Substitutions in a minibinder against SsrA-binding protein

The target is SsrA-binding protein from bacteria of the candidate phyla, a partner of transfer-messenger RNA in the rescue of stalled ribosomes. The site spans several strands, adjoining loops and a helix, with exposed hydrophobic side chains bordered by lysines.

Target sequence: MQLITRNKRATFDYQIEKTYEAGIVLKGHEVKSIKTSHINIQDAVVRIDNHECRLYNMDIPLYEKTSPILVPYYQAKAKRKLLLNKREITRIASALDKPGMVLLALEVIVTKGGFIKIKLGLGKLYKKVEKKQILKEKDIKKQMDREVSAYKY

Starting binder, 71 residues: SDENEGIREAAEELLEEQDKIAEEAGSKKAKKRLKRVKKVLKAAYEQLAKNYPNMSKEDAKAFFQGNVAAQ

Backbone model:
Amino acid sequence: MQLITRNKRATFDYQIEKTYEAGIVLKGHEVKSIKTSHINIQDAVVRIDNHECRLYNMDIPLYEKTSPILVPYYQAKAKRKLLLNKREITRIASALDKPGMVLLALEVIVTKGGFIKIKLGLGKLYKKVEKKQILKEKDIKKQMDREVSAYKY
Amino acid sequence: SDENEGIREAAEELLEEQDKIAEEAGSKKAKKRLKRVKKVLKAAYEQLAKNYPNMSKEDAKAFFQGNVAAQ
Repeated sequence: MQLITRNKRATFDYQIEKTYEAGIVLKGHEVKSIKTSHINIQDAVVRIDNHECRLYNMDIPLYEKTSPILVPYYQAKAKRKLLLNKREITRIASALDKPGMVLLALEVIVTKGGFIKIKLGLGKLYKKVEKKQILKEKDIKKQMDREVSAYKY
Repeated sequence: SDENEGIREAAEELLEEQDKIAEEAGSKKAKKRLKRVKKVLKAAYEQLAKNYPNMSKEDAKAFFQGNVAAQ
């Protein structure tokens, strides 16, 4: 498997409790674009409605070699259908009924067979206190790294 | 099995469409593309049948079309 991109904001802001792998329905030029371009999922939103899972705000730029005549009104952030089995959709929908639980797009990967998959995460936003502790630990680590690098006599 | 009926039907329809496209074009290039399409379609079928039993024909066809068109 090859990692295309990771949603660093999601894992920084949310405590991820469970993950799922979803297929995704894409047009041919979108498959090519994901494999050859930088894509961003920082603002992506995943929803389940009527037992369907959809990915919003994943920006797939138009593949450079795509004829404009074939895709005259391409929408780079158009919603896309995610593929999960019925059992997974039911479990996720039940979990999302709990207050504070959200469904996030964590990673875009390419399988060995060349298929695009989306790693999804169920998570809750870190509490204010937890966030302060995470940032404090990060700052301490940065200070320690600088001190190790510096000559100190 | 019946749980893969939609996936199988979608694959059969798309394969028939792709065979017709290649026959009408008739070129060596079109025949080579058809071979790649058949390989991708077989791999895509196996992935869907393994991971998404009871998938609708419509969902399977949409998945196949994107991966075939990327060839």

Initially, binder Ala43, Ala44 and Gln47 in helix 2 and Phe63 and Asn67 in helix 3 gather around target Phe115. Tyr52 and Met55 in the connecting loop meet target Leu83, and binder Asp59 forms a salt bridge with target Lys81. All structures and outcomes here reflect a computational model's assessment, not laboratory measurement. Every substitution is in the binder, and each mutant is compared with the working design, the best so far.

Mutant 1 combines Q47R and G66K and ranks far worse. Gln47 originally rests against target Phe115, while Gly66 in helix 3 skims target Leu26, Lys27, Gly28 and Val31. The mutant cannot be placed reliably, so its contacts are unknown. Crowding or added positive charge near the target's lysines could be responsible, but the substitutions cannot be judged separately.

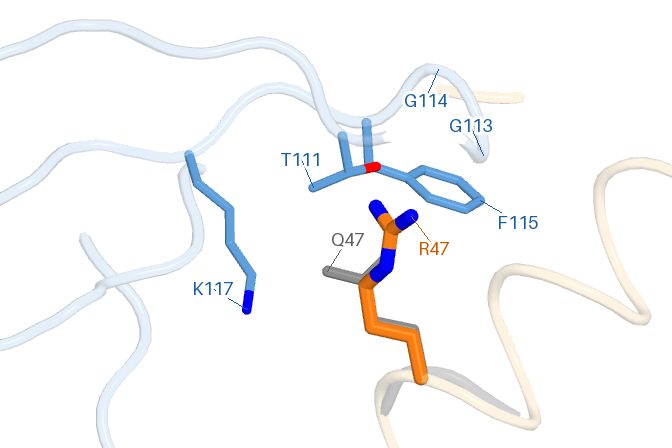
Q47R laid onto the earlier design's pose near target Phe115 and Lys117, with the old side chain gray, the new one orange and target residues blue. Each close-up shows one of several predicted models, with close polar atoms joined by dashes; only those that persist from model to model count as bonds in the text.

Mutant 2 carries Y52W and F63M, and predicted binding is weaker. Tyr52 normally hydrogen-bonds to the backbone of target Gly23 and Leu83, and Phe63 lies against target Leu83 and Phe115. With both altered, the binding geometry is uncertain. Either the larger ring at 52 or the missing ring at 63 might spoil the fit.

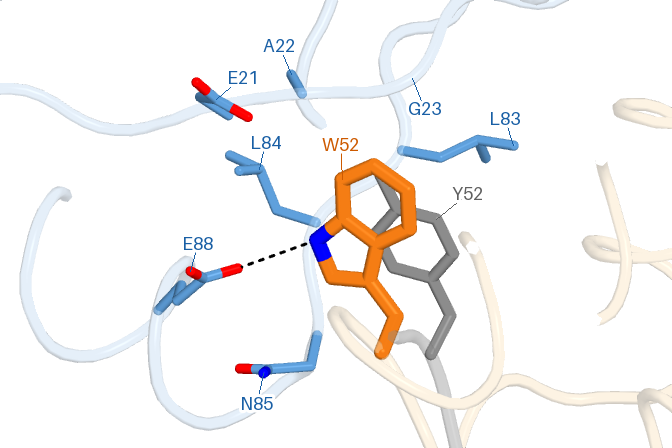
Y52W beside target Gly23, Leu83 and Leu84.

In mutant 3, F63Y is predicted to be tolerated, ranking about the same, and is not kept. The ring still meets target Leu83 but loses target Phe115, while binder Gln47 gains a hydrogen bond to target Lys117. The loss and gain may offset each other.

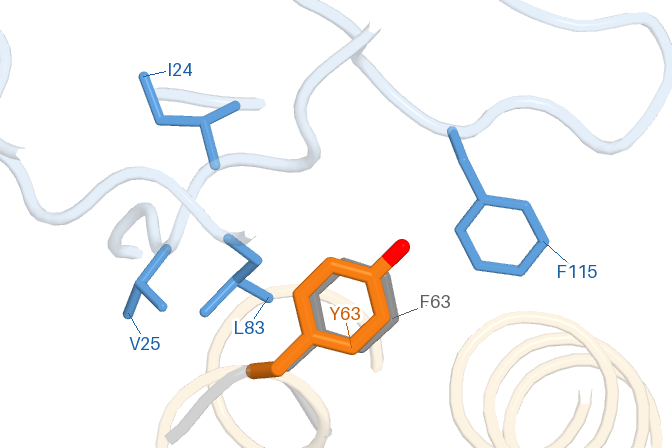
F63Y with target Val25, Leu83 and Phe115.

A70N, in mutant 4, is predicted to be severely damaging. Ala70, at the end of helix 3, nestles against target Gly28, Val31 and Lys32. No dependable arrangement emerges with asparagine, whose larger, polar side chain probably suits this spot less well than a methyl group.

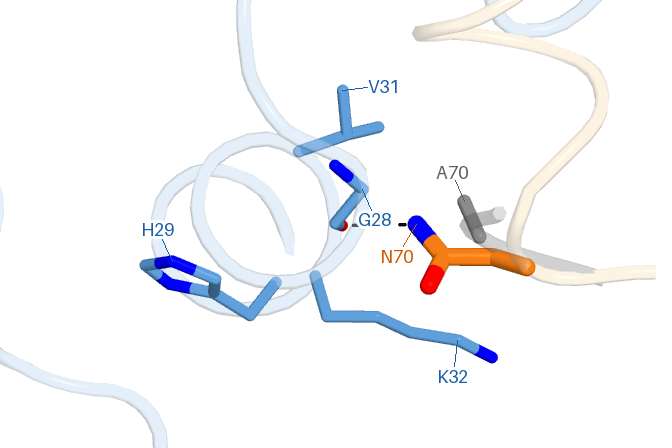
A70N facing target Gly28, Val31 and Lys32.

Mutant 5 introduces G66S, with a strongly negative predicted effect. Glycine makes only glancing contact with the target loop around Lys27, and the serine's position is unresolved. The absence of a side chain may be what lets helix 3 approach closely.

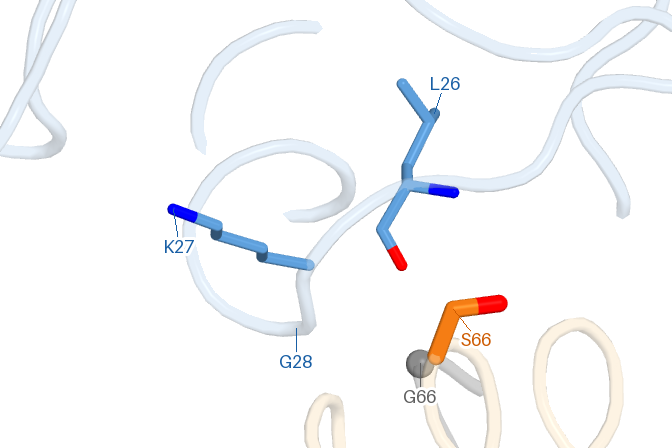
G66S alongside target Leu26, Lys27 and Gly28.

With Y52H, mutant 6 ranks much worse. Tyrosine covers target Leu83 and Leu84 while hydrogen-bonding to the target backbone. Histidine, shorter and more polar, may be unable to do both, although the model is too uncertain to show this.

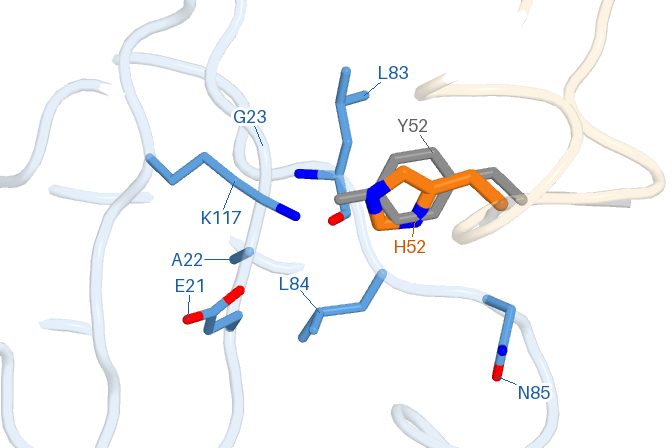
Y52H near target Gly23, Leu83 and Leu84.

Q47M in mutant 7 is predicted to destabilize the complex. Methionine might seem a good replacement for glutamine against target Phe115, yet it yields no trustworthy placement. With target Lys117 also nearby, a polar tip able to accept a hydrogen bond may be preferable.

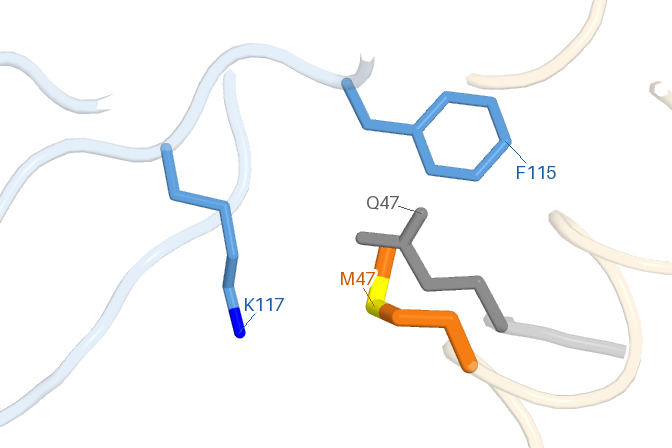
Q47M with target Phe115 and Lys117.

Mutant 8, Y52A, has far weaker predicted binding. Alanine lacks both the ring that meets target Leu83 and Leu84 and the hydroxyl available for hydrogen bonding. The binder has no clear orientation, suggesting that the loop has lost an anchor.

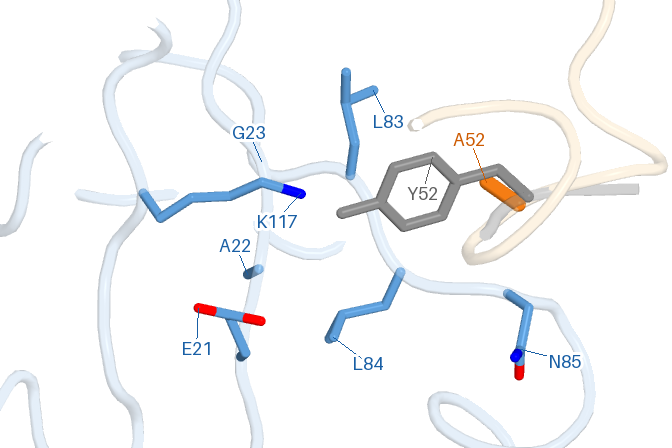
Y52A opposite target Gly23, Leu83 and Leu84.

For A62T, in mutant 9, the predicted effect is negative. Ala62 in helix 3 sits against target Val25, whereas threonine's contacts cannot be assigned. Its branched, polar side chain is less favorable in a helix and may match the valine poorly.

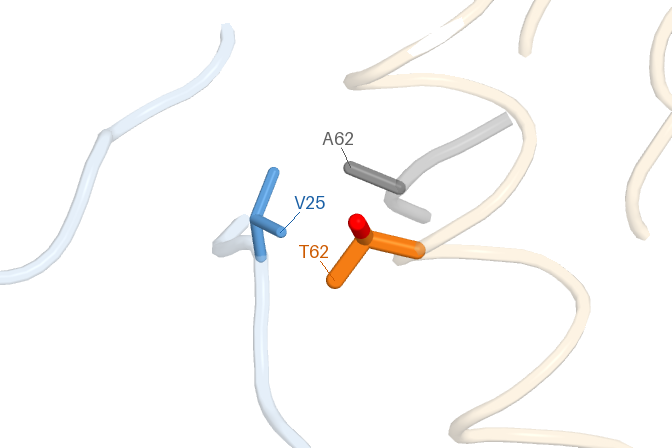
A62T next to target Val25.

Mutant 10 makes the substitution Y52Q and ranks worse. Glutamine can form hydrogen bonds but offers no aromatic face to target Leu83 and Leu84, and the modelled complex is unreliable. The smaller penalty than with histidine or alanine might reflect a flexible amide filling part of tyrosine's role.

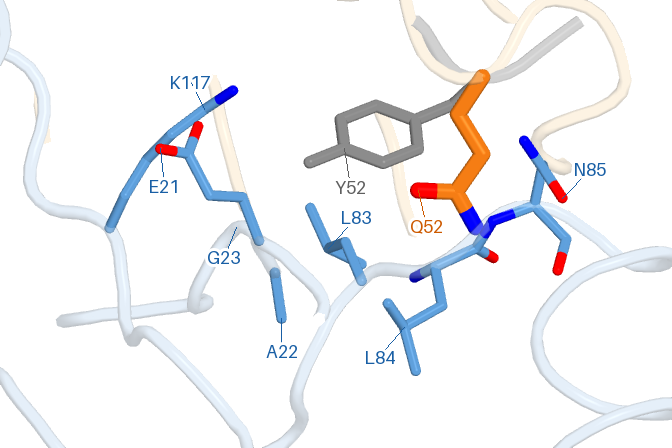
Y52Q laid onto the earlier design's pose, near target Gly23, Leu83 and Leu84.

A62S is predicted to be damaging in mutant 11. Alanine's contact with target Val25 gives way to an ill-defined interface. Serine is small, so bulk alone is an unlikely cause. Like threonine, it brings a hydroxyl toward a hydrophobic partner and favors helices less than alanine does.

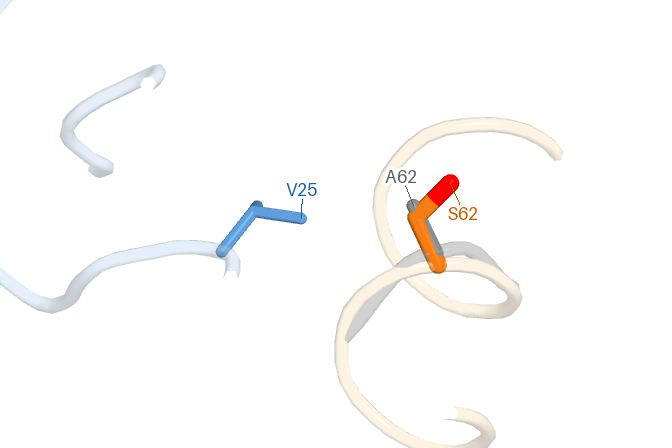
A62S facing target Val25.

Mutant 12 carries A44G, which is predicted to be advantageous and enters the working design. Without its methyl group, this helix 2 position only grazes target Phe115. Binder Ala43 and Gln47 also lose close contact with that ring, while binder Val40 gains it. Binder Tyr52 adds a hydrogen bond to the backbone of target Glu21, and binder Asp59 reaches target Leu83. Glycine usually costs helix stability, but here the extra room seems to let the binder settle differently.

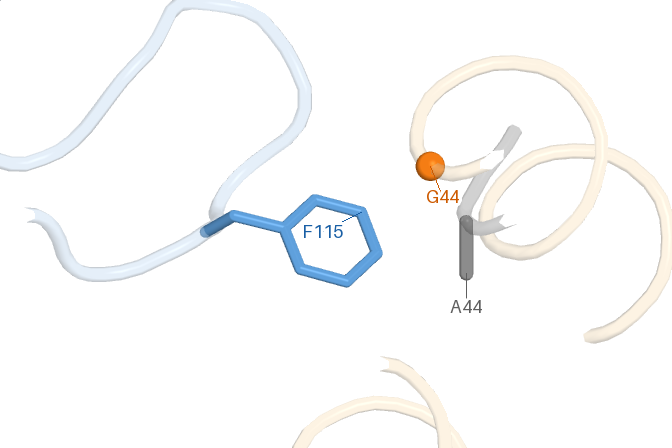
A44G beside target Phe115.

Mutant 13 adds A62L and N67D, and predicted binding is much weaker. In the working design, Ala62 meets target Val25, while Asn67 leans on target Phe115 and hydrogen-bonds to the backbone of target Gly114. No credible complex results for the mutant. Leucine may be too large, and aspartate lacks asparagine's side-chain donor, but neither cause is isolated.

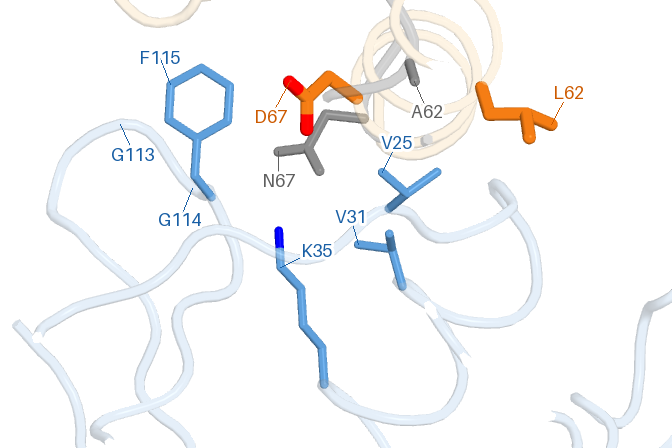
N67D and A62L with target Val25, Gly114 and Phe115.

Mutant 14 repeats F63Y, now alongside Gly44, and ranks better, becoming the working design. Both rings contact target Gly23, Leu83 and Phe115, so the contacts do not explain the gain. Because the same substitution is neutral with Ala44, the rearrangement around Gly44 may help accommodate the hydroxyl without sacrificing contact with target Phe115.

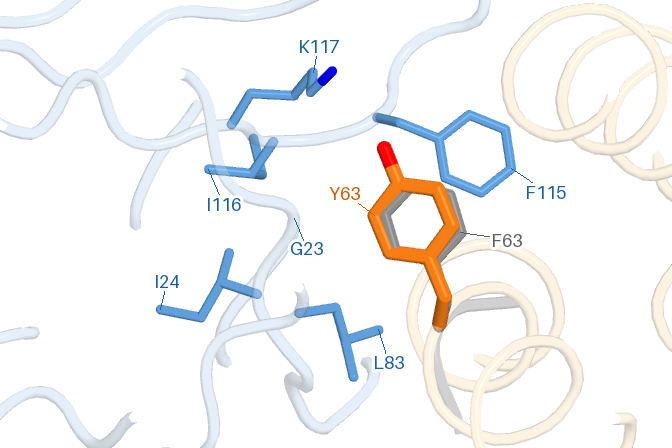
F63Y among target Gly23, Leu83 and Phe115.

In mutant 15, N67K is predicted to destabilize the complex greatly. Asparagine links helix 3 to the backbone of target Gly114 and the ring of target Phe115, whereas lysine leaves the binder's placement in doubt. The longer side chain probably cannot reproduce that hydrogen bond, and nearby target Lys35 may repel it.

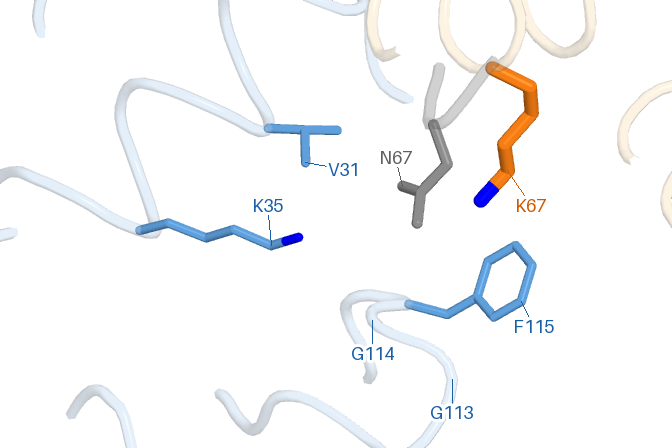
N67K near target Lys35, Gly114 and Phe115.

Mutant 16 pairs Q47D with F64M. Predicted binding is stronger, and both are carried forward. Where Gln47 only brushes target Thr111, Phe115 and Lys117, Asp47 forms a salt bridge with that lysine. Met64 in helix 3 preserves phenylalanine's contact with target Phe115. Binder Ala43 and Met55 pick up contacts with target Gly113 and Leu83, respectively, and binder Tyr52 gains a hydrogen bond to the backbone of target Gly23. Charge pairing plausibly contributes, though neither substitution is tested alone.

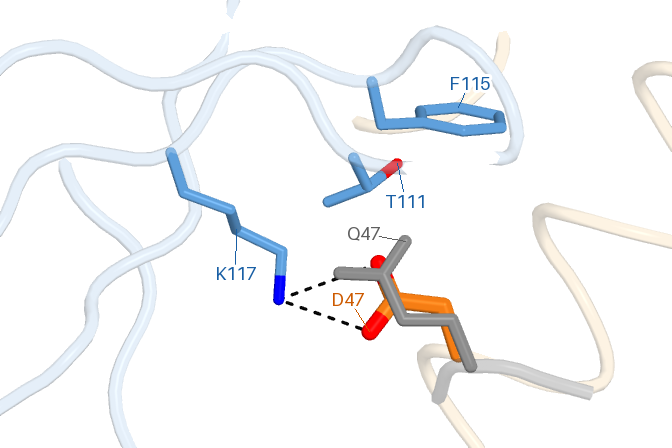
Q47D with target Thr111, Phe115 and Lys117.

A69L, in mutant 17, leaves the ranking essentially unchanged and is not retained. Alanine and leucine alike make marginal contact with target Gly28, suggesting that this helix 3 position lies at the rim, where extra bulk adds little.

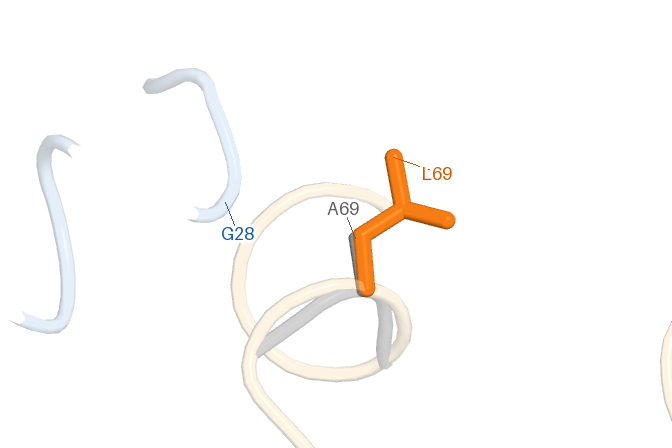
A69L near target Gly28.

The best design overall is mutant 16, which carries A44G, Q47D, F63Y and F64M. It ranks far better than the start, and its interface is predicted with confidence.

Final sequence: SDENEGIREAAEELLEEQDKIAEEAGSKKAKKRLKRVKKVLKAGYEDLAKNYPNMSKEDAKAYMQGNVAAQ

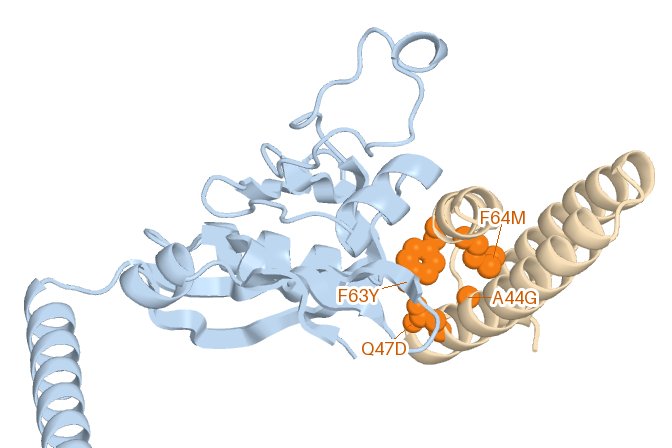
The whole final complex, with the target pale blue, the binder pale orange and side chains that differ from the start as orange spheres.

The predictions favor a binder that covers target Phe115 and Leu83 with hydrophobic groups. Binder Val40 and Met64 meet the former, Tyr52 and Met55 the latter, and Tyr63 spans both, outranking phenylalanine once position 44 is glycine. Binder Tyr52 and Asn67 supply hydrogen bonds to the target backbone, while aspartates at binder positions 47 and 59 pair with target Lys117 and Lys81. Small residues are preferred where the binder's helices approach closely: glycine at 44 and 66, and alanine at 62 and 70. The predictions argue against larger or more polar side chains at 62, 66 and 70, against replacing Tyr52 or Asn67 and, more tentatively, against positive charge facing the target's lysines.